The target was a RidA family protein from Dyella.

Target sequence: MDTIERIQPSSLFTIPGIKAAARVGNLLFVSGQVPLGPTGELVGIGDFRMQAEQVFSNLGAALKAGDSGFDRIIKLTSFFTDIGRDLPAFREVRDRHIASEHATASSAIQVAQLFHPAAWLEVEAVALCGN

Starting nanobody, numbered sequentially along the chain: QVQLQESGGGLVQAGDSLRLSCAASGRTSDIYTMGWFRQAPGKEREFVAASTFKNYVADSVKGRFTISRNNAKNTVYLQMNSLKPEDTAVYYCVAAKVVRVSGVLREEDVDYWGQGTQVTVSS

All structures and binding effects described here were computed rather than measured.

## Candidate 1

Y32E+K54L+R106K was predicted to bind far worse than the starting design, which remained the incumbent. Binder Tyr32 in CDR1 had rested against target Ile45, while Lys54 in CDR2 grazed target Phe115 and Pro117, and Arg106 in CDR3 grazed target Thr39. The candidate could not be placed reliably. A carboxylate beside the nonpolar Ile45 may have been costly, but the changes were not separated.

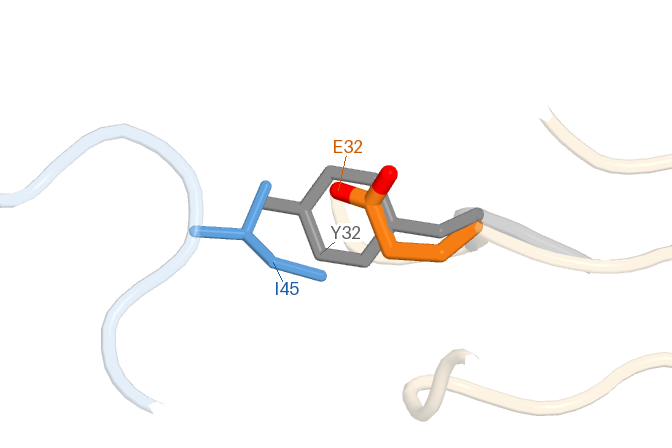
Y32E is overlaid on the incumbent's pose beside target Ile45, with the old side chain gray, the new one orange and the target blue. Throughout, dashed lines are the polar contacts of just the one model drawn; the text goes by what most predictions agree on, which may be fewer bonds.

## Candidate 2

Computed binding went down with F53W+K54R. Binder Phe53 in CDR2 had lain against target Ile45, His116, Pro117 and Ala118, whereas its neighbor Lys54 was peripheral. Enlarging both side chains left the binding geometry uncertain, and the pair was dropped.

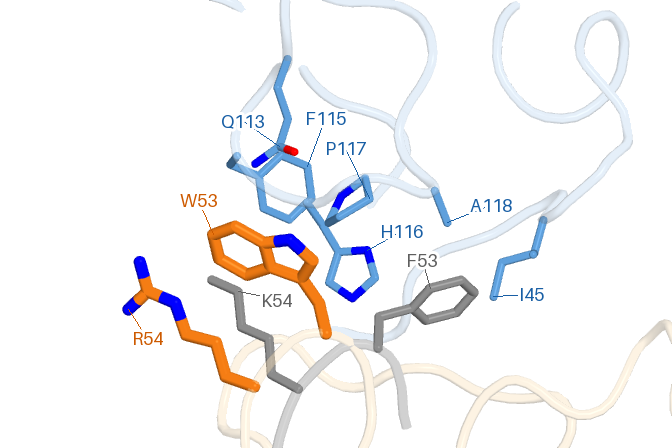
F53W+K54R is shown with target Ile45, Gln113 and Phe115 through Ala118.

## Candidate 3

F53W alone was also disfavored by the calculation and was not kept. It gave no dependable pose, so tryptophan was sufficient to cause a loss in this background. The larger indole may have fitted poorly where phenylalanine spanned target Ile45 and the His116 loop.

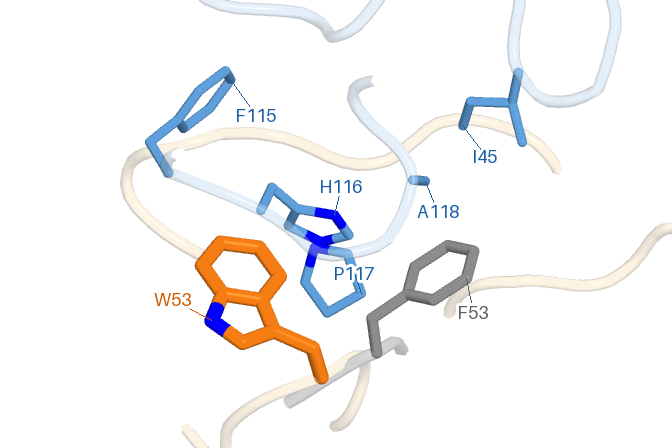
F53W is shown with target Ile45 and Phe115 through Ala118.

## Candidate 4

D30N+T52E+V101F was predicted to bind better and became the incumbent. In CDR2, Glu52 formed a hydrogen bond to target His116, where the shorter threonine had made no lasting contact. In CDR3, Phe101 kept valine's backbone hydrogen bond to target Gly40 and its packing against Phe13, Leu36 and Phe115, while exchanging packing on Gly40 for Ile15. Binder Val99 also gained contact with target His116, and position 30 stayed off the interface. Either the new hydrogen bond or fuller coverage of the hydrophobic patch could have contributed.

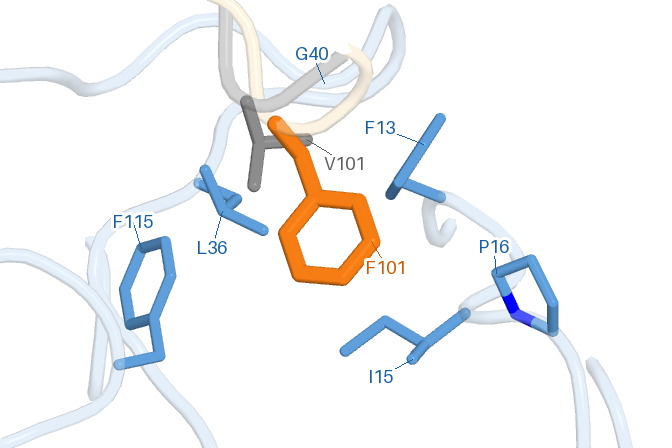
V101F is shown among target Phe13, Ile15, Pro16, Leu36, Gly40 and Phe115.

## Candidate 5

Y32G was predicted to be severely damaging and was discarded. It removed the binder ring that lay on target Ile45, and no reliable complex emerged. Lost packing, added flexibility in CDR1, or both might have been responsible.

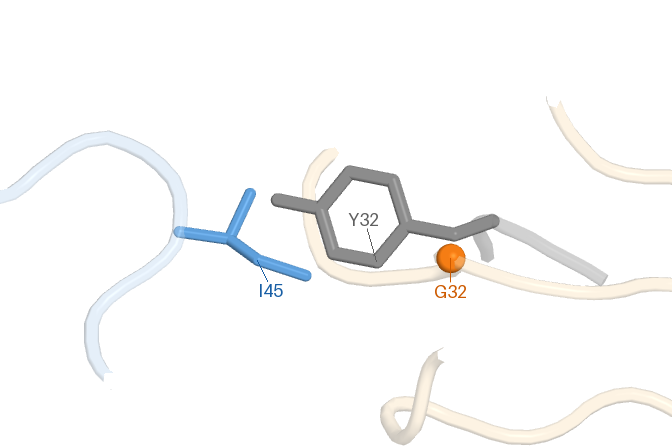
Y32G is shown beside target Ile45.

## Candidate 6

With Y32F+V98I+V99S, computed binding fell sharply, and the incumbent stood. Binder Val99 had shared a backbone hydrogen bond with target Leu42 and packed against Leu42, Ile45 and His116. Tyr32 had also touched target Ile45, and Val98 had only brushed target Glu41. The new arrangement was unresolved. Small, polar serine in that largely nonpolar site seemed the likeliest cause, although the two conservative changes could not be excluded.

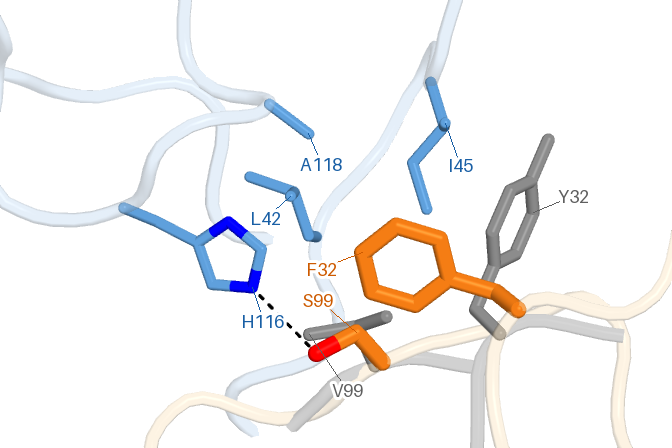
V99S and Y32F are shown with target Leu42, Ile45, His116 and Ala118.

## Candidate 7

The calculation strongly disfavored K97I, which was not retained. Binder Lys97 in CDR3 had made only glancing contact with target Ile45, yet the isoleucine variant could not be positioned with confidence. The contacts did not explain so large a loss; an effect on loop shape was one possibility.

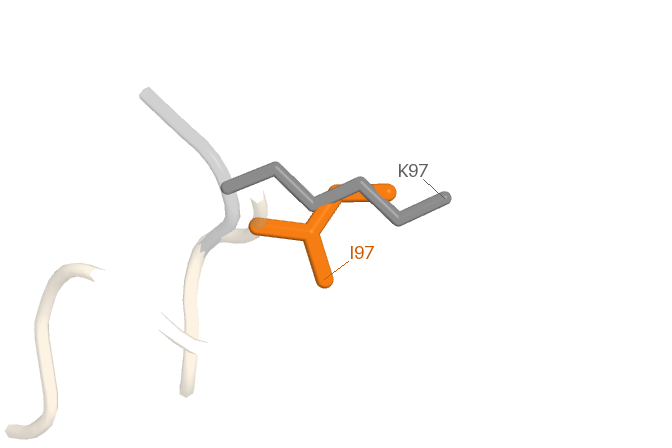
K97I is overlaid on the incumbent's pose, with no target residue near enough to be drawn.

## Candidate 8

Y32H+R106N was predicted to be tolerated, without displacing the incumbent. Binder His32 preserved ring packing against target Ile45. Asn106 gave up arginine's marginal contact with target Thr39, suggesting that this contact mattered little.

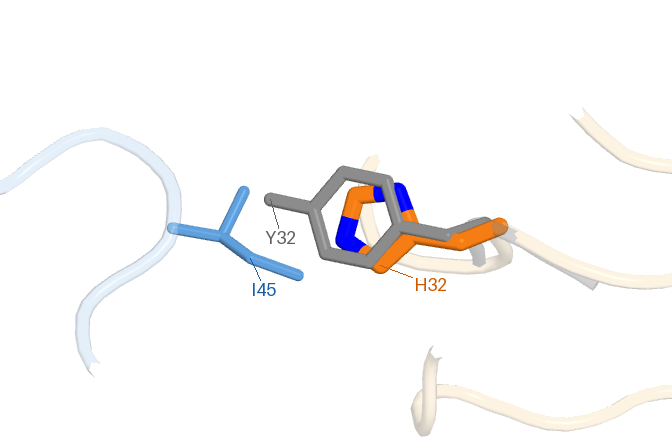
Y32H is shown beside target Ile45.

## Candidate 9

Y32T left computed binding about level and was not adopted. Binder Thr32 had no persistent contact with the target, while binder Phe53 gained one with target Gln113. Packing between position 32 and target Ile45 thus appeared dispensable or replaceable here, which made backbone flexibility a more plausible explanation for the glycine result.

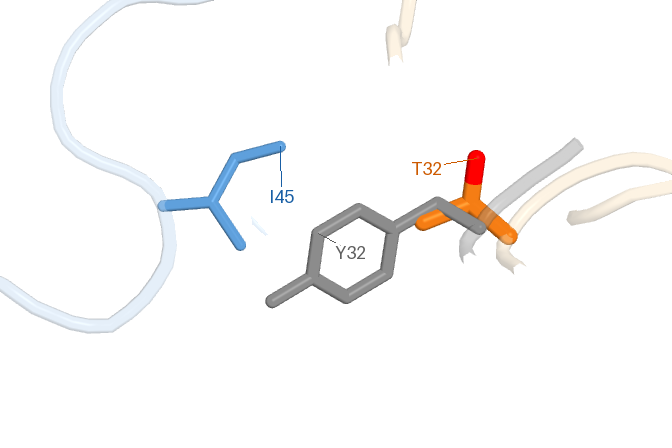
Y32T is shown beside target Ile45.

## Candidate 10

The reversion F101V was predicted to be roughly neutral, and the incumbent kept Phe101. Valine lost target Ile15 but regained packing on Gly40, retaining the backbone hydrogen bond and the other hydrophobic partners. Binder Val99 lost its contact with target His116. The gain in candidate 4 therefore probably owed little to the phenyl ring, and Glu52 was a likelier source than the noncontacting Asn30.

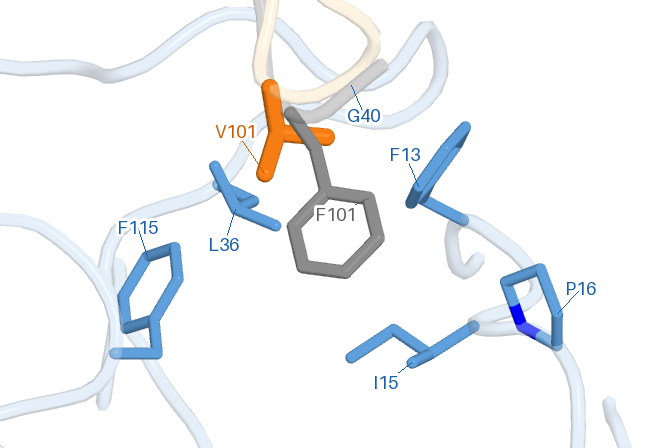
F101V is shown among target Phe13, Ile15, Pro16, Leu36, Gly40 and Phe115.

## Candidate 11

F53W, now made on the candidate 4 background, was predicted to be advantageous and was carried forward. In that incumbent, binder Phe53 packed only against target His116 and Pro117. Tryptophan kept both and extended to target Gln113. Since the same change had been disfavored in candidate 3, its effect depended on context. The adjacent binder Glu52 may have repositioned CDR2 enough to accommodate the indole, although this was not tested separately.

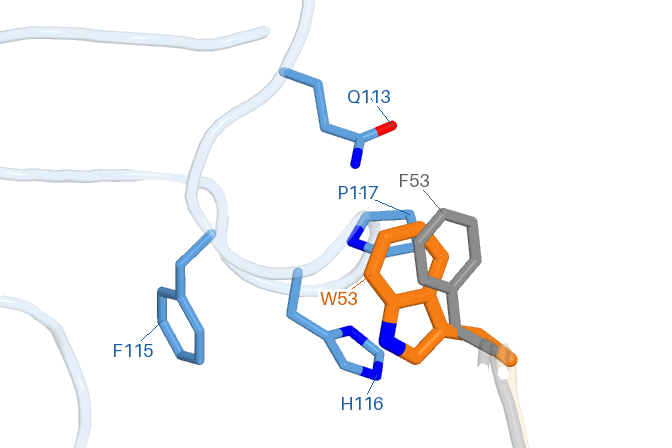
F53W is shown with target Gln113, Phe115, His116 and Pro117.

## Candidate 12

K54R+Y56T raised computed binding and gave the next incumbent. Binder Lys54 had lacked a stable contact, whereas Arg54 both hydrogen-bonded to target His116 and lay against it, as a long side chain with a flat guanidinium group can. Binder Trp53 added contact with target Ala118. Neither residue at position 56 engaged the target, so arginine was the more probable contributor, though an indirect effect of Thr56 remained possible.

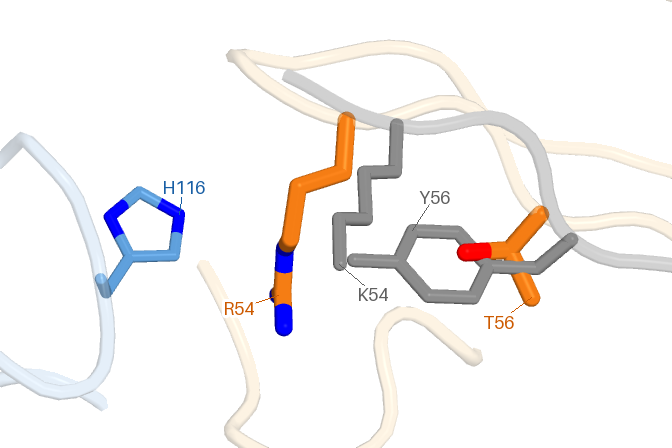
K54R+Y56T is shown with target His116.

## Candidate 13

Y32I+R54Q+V98N was predicted to bind much worse and was set aside. Binder Ile32 still met target Ile45, but Gln54 lost both interactions with target His116. Binder Asn98 traded valine's packing on target Glu41 for faint contact with Leu42 and Ile45. Binder Glu52, Trp53 and Val99 also lost packing on target His116, Ala118 and Ile45, respectively. This suggested loosening across CDR2 and CDR3, which could not be assigned to one change.

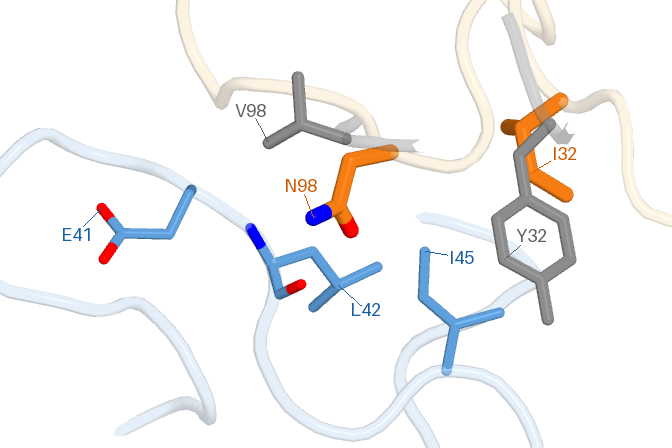
V98N and Y32I are shown with target Glu41, Leu42 and Ile45.

## Candidate 14

R100H lowered computed binding, so arginine stayed. Binder Arg100 in CDR3 had hydrogen-bonded to both the backbone and the side chain of target Thr39. Histidine kept only the backbone bond and added packing against target Phe13 and Gly40. That packing apparently did not make up for arginine's reach, or perhaps for its positive charge near target Glu41, its salt-bridge partner in the starting design.

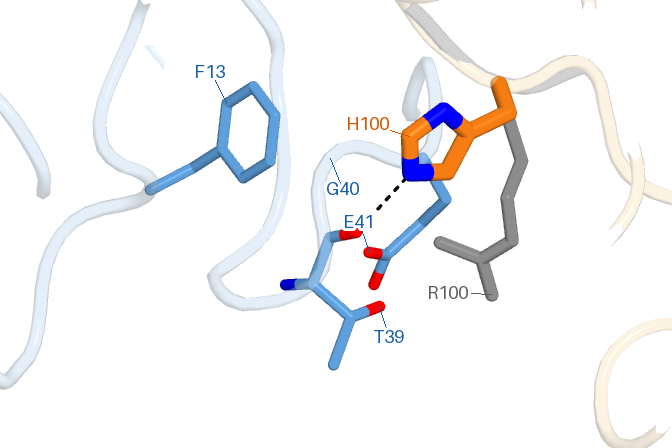
R100H is shown with target Phe13, Thr39, Gly40 and Glu41.

## Candidate 15

Y32L+R106H was disfavored by the calculation, leaving the incumbent in place. Binder Leu32 only skimmed target Ile45, His106 lost the slight contact with target Thr39, and Glu52 no longer packed on target His116. Because similar losses at positions 32 and 106 had been tolerated earlier, the indirect change at His116 may have mattered more.

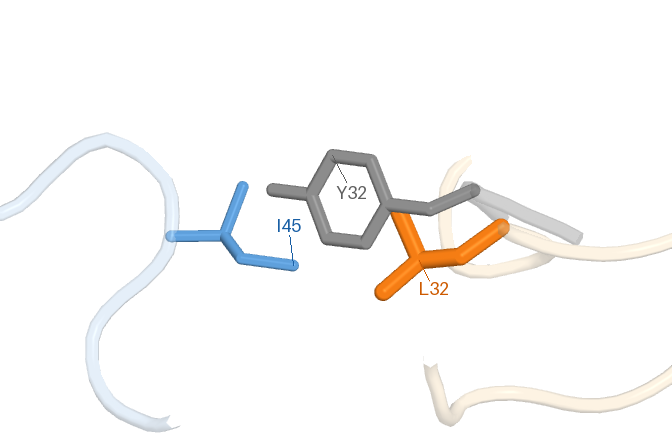
Y32L is shown beside target Ile45.

## Candidate 16

Computed binding dropped steeply with W53L+R100Y+F101L, and the candidate was rejected. The binder lost its indole against target His116 through Ala118, its arginine at target Thr39, and its phenyl ring in the hydrophobic patch. No trustworthy pose remained, so the cost of each replacement was unknown.

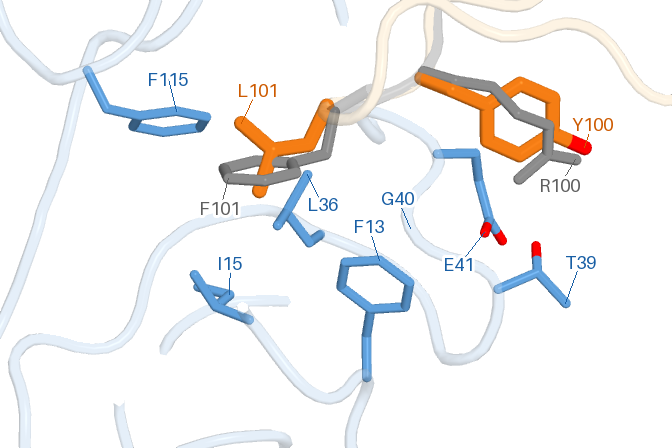
F101L and R100Y are shown with target Phe13, Ile15, Leu36, Thr39 through Glu41, and Phe115.

## Final design and target preferences

Candidate 12 was the best overall, differing from the start by D30N+T52E+F53W+K54R+Y56T+V101F. It was predicted to bind far better than the starting nanobody, with moderate confidence in the modelled interface.

Final sequence: QVQLQESGGGLVQAGDSLRLSCAASGRTSNIYTMGWFRQAPGKEREFVAASEWRNTVADSVKGRFTISRNNAKNTVYLQMNSLKPEDTAVYYCVAAKVVRFSGVLREEDVDYWGQGTQVTVSS

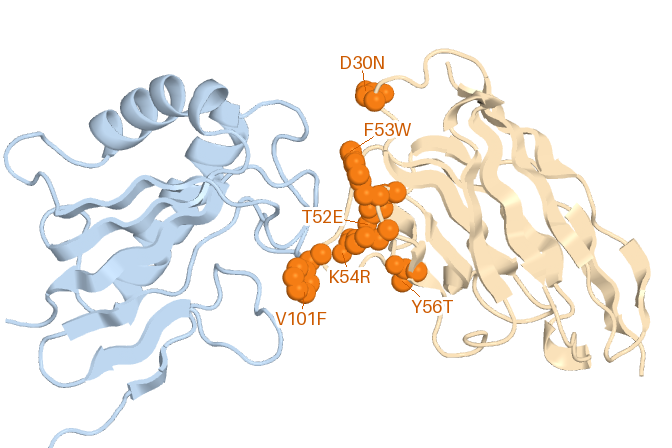
The final complex is shown with the target pale blue, the binder pale orange and the side chains that differ from the start as orange spheres.

The predictions favored a binder that surrounded target His116 with CDR2 side chains: long hydrogen-bonding residues, Glu52 and Arg54, flanking an aromatic residue that also covered target Pro117 and Ala118. Tryptophan was preferred at position 53 only after the changes that included Glu52.

In CDR3, the favored designs kept backbone hydrogen bonds to target Gly40 and Leu42. They placed nonpolar Val99 against target Leu42 and Ile45, and Arg100 at target Thr39. At position 101, either valine or phenylalanine served against target Phe13, Leu36 and Phe115.

Binder position 32 accepted tyrosine, histidine or threonine. The calculations argued against glycine there, isoleucine at 97 and histidine at 100. Less directly, because other changes accompanied them, they also discouraged an acidic residue at 32, serine at 99, asparagine at 98 and glutamine in place of Arg54.